Client: How does a nanobody grip a surface where acidic side chains, which prefer water, lie among hydrophobic ones and exposed backbone? My target is the CP-type G domain of the small ribosomal subunit biogenesis GTPase RsgA, from Saccharophagus degradans.

Target: YGKLKPVAANVDQLLITIACAPEPFSGLIDRYLAVAENLHIRPVLLFNKLDLLQSDEIDSAIANKVAKLRTLYTSLGYRCIDTCAKNGDGLDELRNTLQDNTSVFVGQSGVGKSSIIKKLLPDQEIAIGALSDAIDKGRHTTTHSELFHFPFGGDCIDSPGIREF

Starting nanobody: QVQLQESGGGLVQAGGSLRLSCTTSGFTEPIYAGSWFRQAPGEEREFVGAINERWGIIDYADSVKGRFTISRDNAKNTFYLQMNSLKTEDTAVYYCAKYDPRISYGILTRSGYWGQGTQVTVSS

This is the structural model for those sequences.
Amino acid sequence: YGKLKPVAANVDQLLITIACAPEPFSGLIDRYLAVAENLHIRPVLLFNKLDLLQSDEIDSAIANKVAKLRTLYTSLGYRCIDTCAKNGDGLDELRNTLQDNTSVFVGQSGVGKSSIIKKLLPDQEIAIGALSDAIDKGRHTTTHSELFHFPFGGDCIDSPGIREF
Amino acid sequence: QVQLQESGGGLVQAGGSLRLSCTTSGFTEPIYAGSWFRQAPGEEREFVGAINERWGIIDYADSVKGRFTISRDNAKNTFYLQMNSLKTEDTAVYYCAKYDPRISYGILTRSGYWGQGTQVTVSS
Repeated sequence: YGKLKPVAANVDQLLITIACAPEPFSGLIDRYLAVAENLHIRPVLLFNKLDLLQSDEIDSAIANKVAKLRTLYTSLGYRCIDTCAKNGDGLDELRNTLQDNTSVFVGQSGVGKSSIIKKLLPDQEIAIGALSDAIDKGRHTTTHSELFHFPFGGDCIDSPGIREF
Repeated sequence: QVQLQESGGGLVQAGGSLRLSCTTSGFTEPIYAGSWFRQAPGEEREFVGAINERWGIIDYADSVKGRFTISRDNAKNTFYLQMNSLKTEDTAVYYCAKYDPRISYGILTRSGYWGQGTQVTVSS
């Protein structure tokens, strides 16, 4: 968690994003939770359904595993939010959670972090690839974290090493 | 060494009340979060409720909501489960638990700290 540590004093919450693809495992979730514990940052688990119409291709065993993880972490006293970035389910609850807080989104590549963030930002400010492209293609010339303001209040910190530590 | 110890179980008539305690010791930090589970004979351990005062979380299983209340006393390092309007279906061994993601190392069955359990028996 060394890359999160320099900005941790300004971070209120860590949004741990989980989906059926890539297949999640509790070890990675626990790694993020351990970092949150050590840095005194509030963890929130986001269970993102990438595409309900395309979920017919999700192995039923993986879907059952995700449902069991959802139940497990609730029973351990963690806040969990169910989202679908494609159809907007759960985004009102997510907006309420993000309002007036400084947040960081984390999780494996492909779990839908960029899609969720795009739904939360103004249409003209960032294309869905801008956040990802800035990390991969444009960030070789910068060393600074970027701060994005949500229109409903609150902000998100993003930098090359934070999203997938 | 870290320990959790339940107390306050016993025999009670249906409709009665009991208060369970979970005393924690050996932790280097104040404990803001904990969970209660129960297990009836021949059944799997089931969730009863959880609290995390640091983040303002209190949650209950549907079967106990409105009848059970979880609370914490930081000065005593103790979690409580107040059980009211008890039913015979509430008969079980009750466990308190504290989860620590820092010692799990990717093992789901891990590394929570668990008490030894306290028997609650609700007679008709």

Consultant: Structures and outcomes here both come from prediction, with nothing measured in a lab. Numbering is sequential along each chain, and residues belong to the nanobody unless I say "target". Each mutant is made from, and compared with, the best design so far: the reference.

Client: Does P101R make the association less stable?

Consultant: Yes, it is predicted to be far less stable. Pro101, in CDR3, rests against target Asp30, Leu33 and Ala34. Arginine replaces a compact, rigid ring with a long, charged chain, which may unsettle this version of the loop. The mutant cannot be placed reliably, so its contacts are unknown.

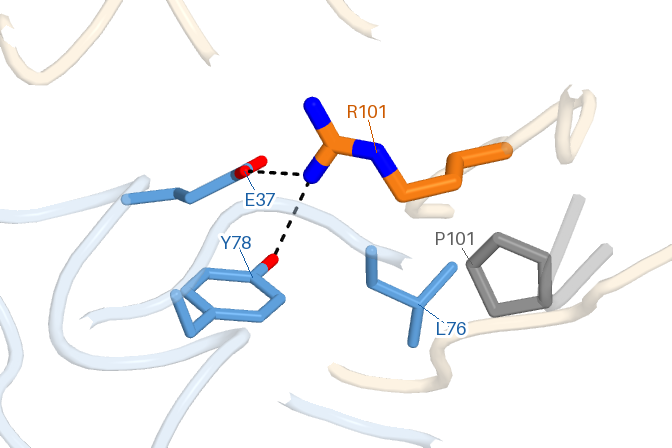
P101R near target Glu37, Leu76 and Tyr78, with the old binder overlaid on the new pose (old side chain gray, new orange, target blue). Here and below, any dashes link polar atoms that lie close in one sampled model; the text follows the consensus of the predictions, so the two can differ.

Client: Would S35Y/A50N help or hurt the interaction?

Consultant: Hurt, badly, in the prediction. Ser35 hydrogen-bonds to the backbone of target Ser75, while Ala50 just grazes that stretch. Both replacements are larger, and no dependable pose emerges. I suspect crowding, though either mutation could be responsible.

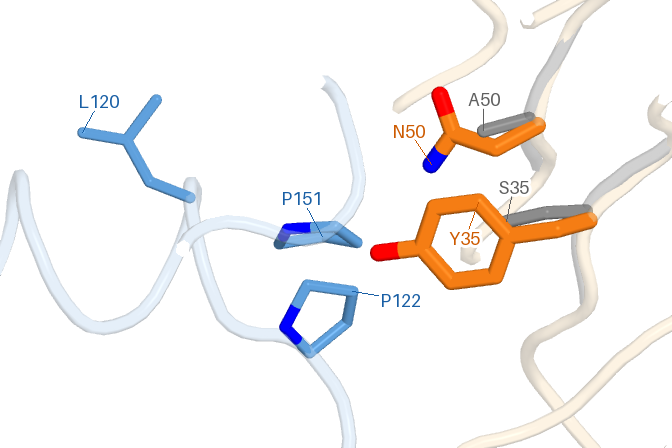
S35Y/A50N, with the old binder overlaid on the new pose, and target Leu120, Pro122 and Pro151.

Client: How would Y99M/R102M/L108F change the interaction?

Consultant: It is expected to weaken it greatly. Tyr99 hydrogen-bonds to target Asp30 and lies against target Leu76 and Tyr78. Arg102 meets target Ala34 and Glu37, and Leu108 meets target Ser26 and Leu72. Removing an aromatic ring, a hydroxyl and a charge while enlarging residue 108 leaves the docking uncertain, with no single culprit.

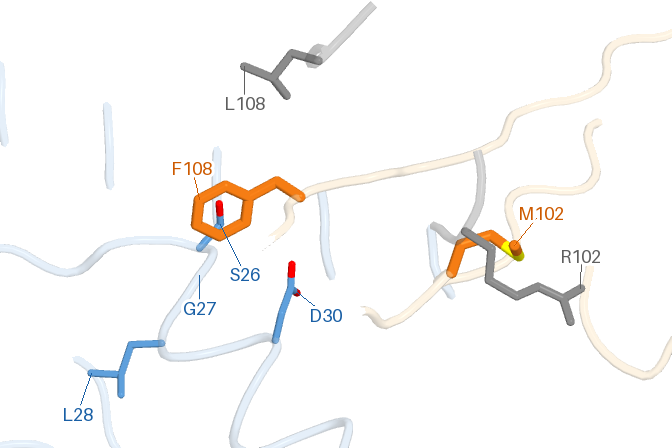
R102M/L108F, with the old binder overlaid on the new pose, and target Ser26, Gly27, Leu28 and Asp30.

Client: Does I57H impair binding?

Consultant: Probably, says the prediction, so we keep the starting design. Like Ile57, the histidine in CDR2 lies along target Gly77, Tyr78 and Arg79, and it adds a hydrogen bond to that loop's backbone. Asn52 and Arg54 gain contacts too, while Leu108 leaves target Leu72. These contacts don't readily explain a decline.

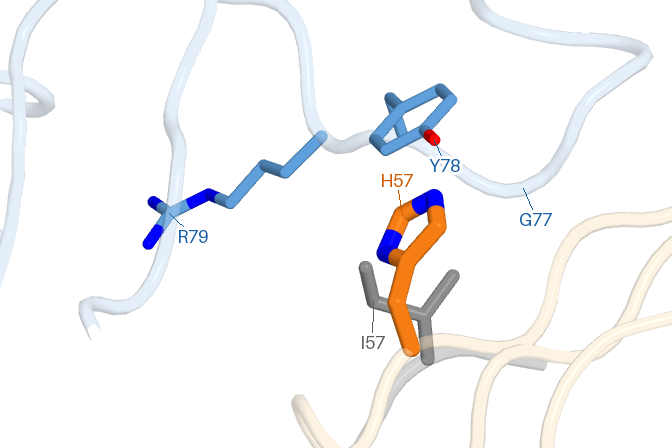
I57H beside target Gly77, Tyr78 and Arg79.

Client: Does I107L make the nanobody stickier?

Consultant: No, it is modelled as about equally sticky, and Ile107 stays. Neither isomer touches the target steadily in this pose, and the extra packing of Tyr99 on target Asp30 brings no evident benefit.

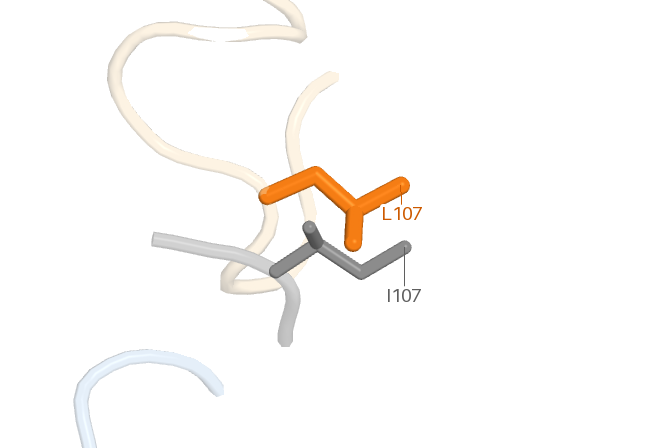
I107L, with no target residue near enough to draw.

Client: Should I expect W55S/L108D to leave binding intact, or change it?

Consultant: Expect a change for the worse. Trp55 covers target Ile41, Arg42 and Pro43, an area serine is too small to span. Aspartate puts a charge where Leu108 meets target Leu72. Lost hydrophobic contact is a plausible cause, but the mutant's pose is unreliable.

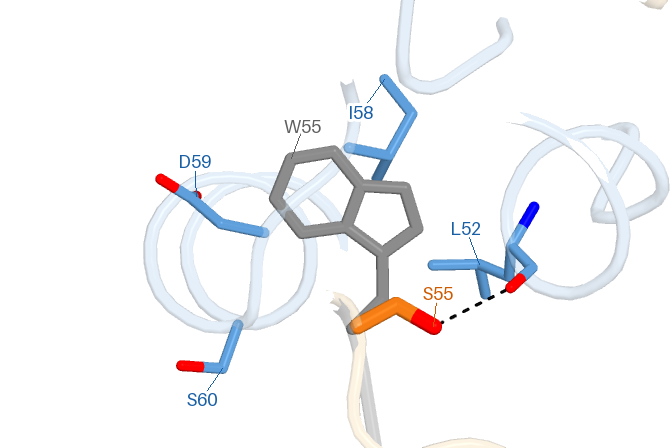
W55S, with the old binder overlaid on the new pose, and target Leu52, Ile58, Asp59 and Ser60.

Client: Does Y99W/D100T/P101R destabilize the association?

Consultant: No, the computed association becomes more stable, making this the new reference. The pose shifts, and Arg101 trades proline's contacts for a salt bridge with target Glu37. Trp99 keeps hold of target Leu76 but lacks tyrosine's hydrogen bond, while residue 100 has no steady contact before or after. In CDR1, Tyr32 gains a hydrogen bond to target Tyr78 and Ala33 reaches target Leu76. Meanwhile, Arg102 loses its packing and Ile57 slips off target Tyr78.

Since P101R alone fares so poorly, the arginine apparently needs one or both neighboring mutations.

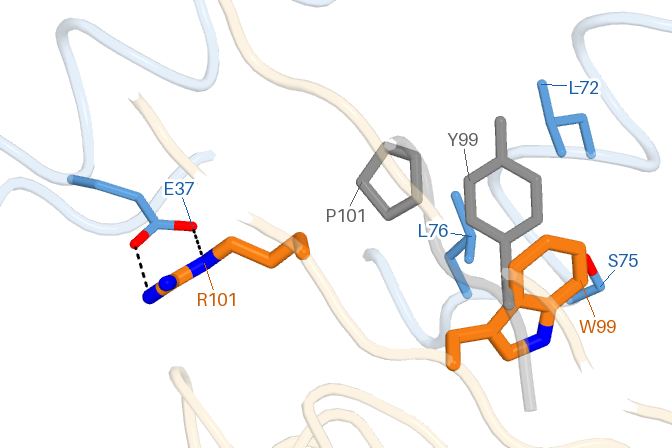
Y99W/P101R, with the old binder overlaid on the new pose, and target Glu37, Leu72, Ser75 and Leu76.

Client: Would Y32K/N52Y/I57N help or hurt?

Consultant: It is predicted to hurt severely. Tyr32 hydrogen-bonds to target Glu37 and Tyr78, and Asn52 to the backbone of target Leu76, whereas Ile57 makes only glancing contact. A flexible lysine and a bulky tyrosine may be unable to reproduce those bonds, though there is no trustworthy pose to check.

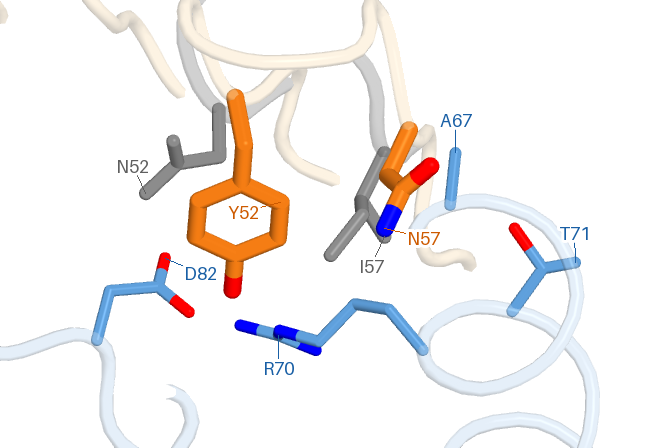
N52Y/I57N, with the old binder overlaid on the new pose, and target Ala67, Arg70, Thr71 and Asp82.

Client: How would A33M/G106Y change the interaction?

Consultant: It would weaken it sharply, by prediction. Ala33 sits against target Leu76, and Gly106 skims target Ala34. The mutant finds no convincing placement, perhaps because larger side chains don't fit or because CDR3 needs glycine's flexibility.

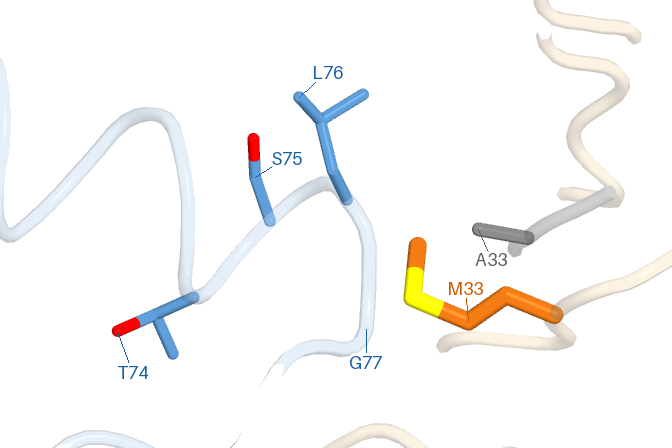
A33M beside target Thr74, Ser75, Leu76 and Gly77.

Client: Does R101Y/R110F impair binding?

Consultant: Yes, predicted binding is heavily impaired. Two salt bridges disappear: Arg101 with target Glu37, and Arg110 with target Asp30. Phe110 settles against target Leu33, Leu76 and Tyr78, but Tyr101 finds no steady partner, and Arg54, Trp55 and Ile103 also lose contacts. That points tentatively to position 101.

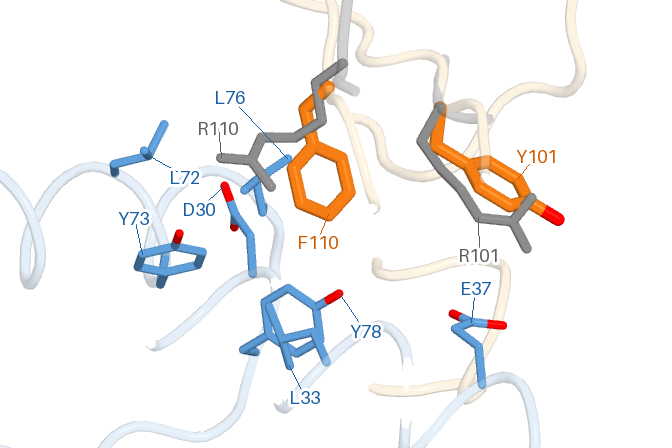
R101Y/R110F with target Asp30, Leu33, Glu37, Leu76 and Tyr78.

Client: Does I57H make the current reference stickier?

Consultant: Yes, it is predicted to be stickier and becomes the reference. Where Ile57 only brushes the target loop, His57 packs against target Tyr78 and Arg79. The same mutation is probably harmful in the starting design, so the flat ring seems to suit the shifted pose in particular.

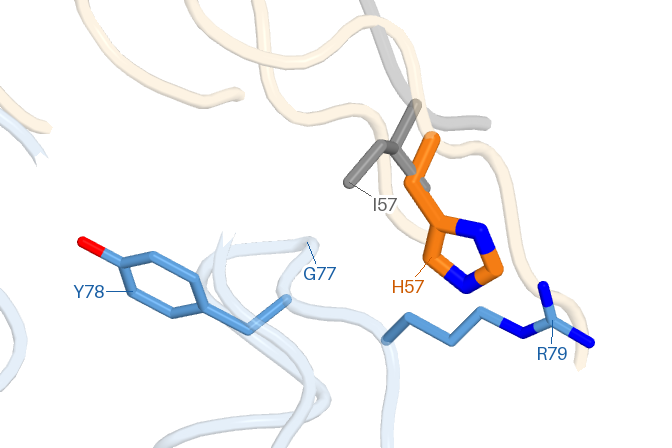
I57H with target Gly77, Tyr78 and Arg79.

Client: Should I expect G34S/R110F to leave binding intact, or change it?

Consultant: Expect a change for the better, and both mutations carry forward. Phe110 gives up the salt bridge to target Asp30 and lies against target Leu76 and Tyr78, natural partners for an aromatic ring. Target Asp30 now touches Ile107 and forms a backbone-to-backbone hydrogen bond with Leu108, while Ile103 loses contacts.

Ser34 has no steady contact but could shape CDR1, so the credit can't be divided. Still, phenylalanine is evidently acceptable here, which adds suspicion to R101Y in the earlier pair.

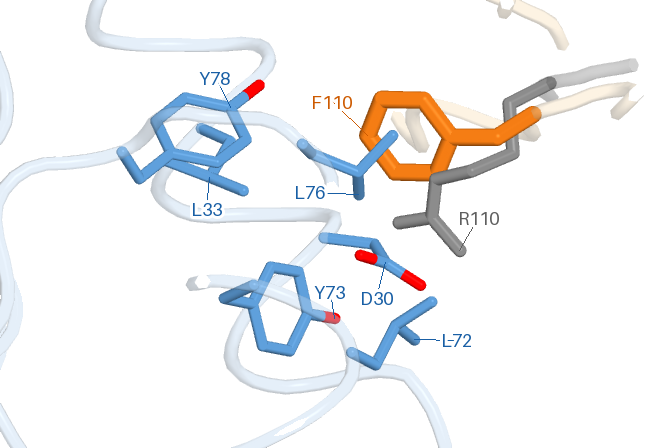
R110F with target Asp30, Leu33, Leu76 and Tyr78.

Client: Does N52Q/I107K/L108I make the association less stable?

Consultant: No, computed stability is about the same, and the reference stands. Gln52 retains the amide's bond to the backbone of target Leu76. Lys107 still lies against target Asp30 and Arg31, and Ile108 keeps the backbone bond and the packing on target Leu33 and Ala34. Arg54 gains a salt bridge to target Glu37, without a net benefit.

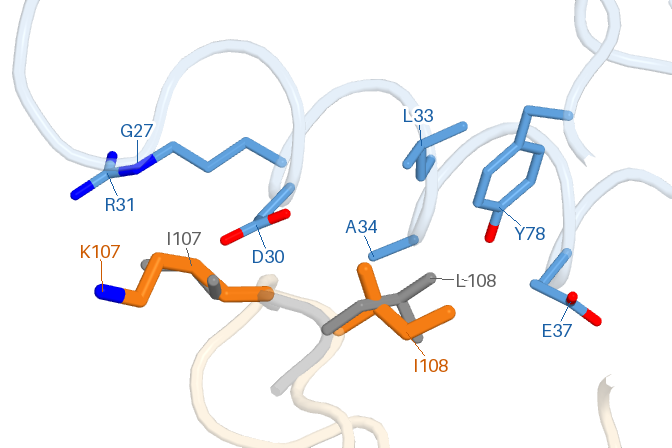
I107K/L108I with target Asp30, Arg31, Leu33, Ala34 and Glu37.

Client: Would R101K/F110W help or hurt?

Consultant: Hurt, according to the prediction. Lys101 touches target Glu37, but the salt bridge passes to Arg54. Trp110 keeps phenylalanine's partners, yet Tyr32 loses its hold on target Tyr78. Lysine may lack arginine's reach and forked geometry, or the larger ring may displace Tyr32.

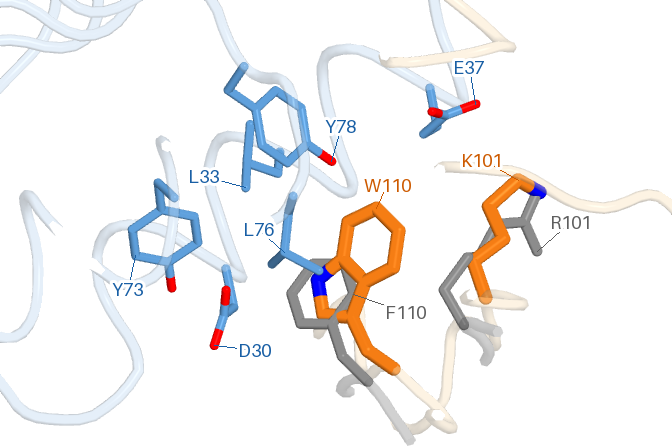
R101K/F110W with target Leu33, Glu37, Leu76 and Tyr78.

Client: How would F110L change the interaction?

Consultant: It likely wouldn't change the predicted strength, so Phe110 stays. Leucine keeps target Leu76 but loses target Tyr78. Elsewhere, Ile107 leaves target Asp30, while Arg54 bridges to target Glu37 and His57 reaches target Gly77. An aromatic ring therefore seems optional at 110.

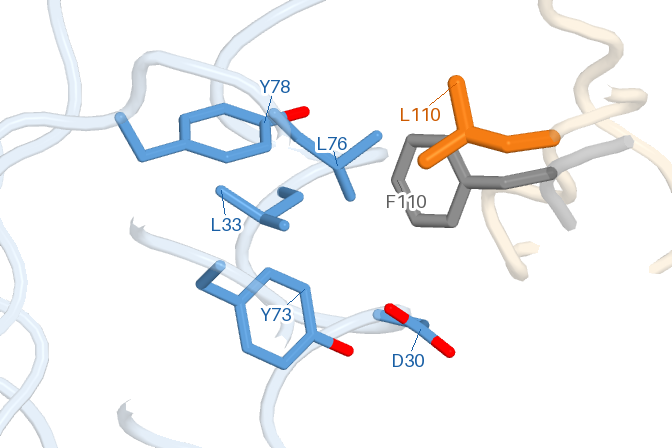
F110L with target Leu33, Tyr73, Leu76 and Tyr78.

Client: Which design ranks highest overall?

Consultant: The one carrying G34S/I57H/Y99W/D100T/P101R/R110F. It is predicted to bind far better than the start, with a confidently modelled interface.

Its sequence: QVQLQESGGGLVQAGGSLRLSCTTSGFTEPIYASSWFRQAPGEEREFVGAINERWGHIDYADSVKGRFTISRDNAKNTFYLQMNSLKTEDTAVYYCAKWTRRISYGILTFSGYWGQGTQVTVSS

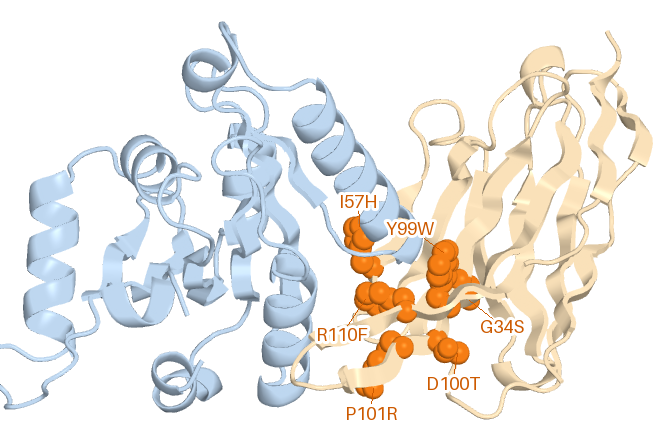
The final complex, with the target pale blue, the binder pale orange and side chains that differ from the start as orange spheres.

Client: So what does this target want from a binder?

Consultant: The predictions favor hydrophobic cover over target Leu76, ringed by well-placed polar contacts. Ala33, Trp99 and phenylalanine or leucine at 110 supply the cover. Arg101 pairs with target Glu37, given the accompanying mutations at 99 and 100, and Tyr32 hydrogen-bonds to target Glu37 and Tyr78.

Exposed target backbone is met by Ser35, an amide at 52 and the main chain of an aliphatic residue at 108. Trp55 spreads over the target around Ile41, His57 lies along the loop at target Tyr78, and framework Phe37 and Phe47 cover target Ser75. Position 107 looks tolerant.

The predictions disfavor added bulk at 33, 35, 50 and 106, a large ring at 52, a small residue at 55, an acid at 108, and replacing Tyr32 or Arg101. Those warnings come from combined mutations, so each is provisional. They also favor judging a side chain in its setting, since both P101R and I57H fare differently as the residues around them change.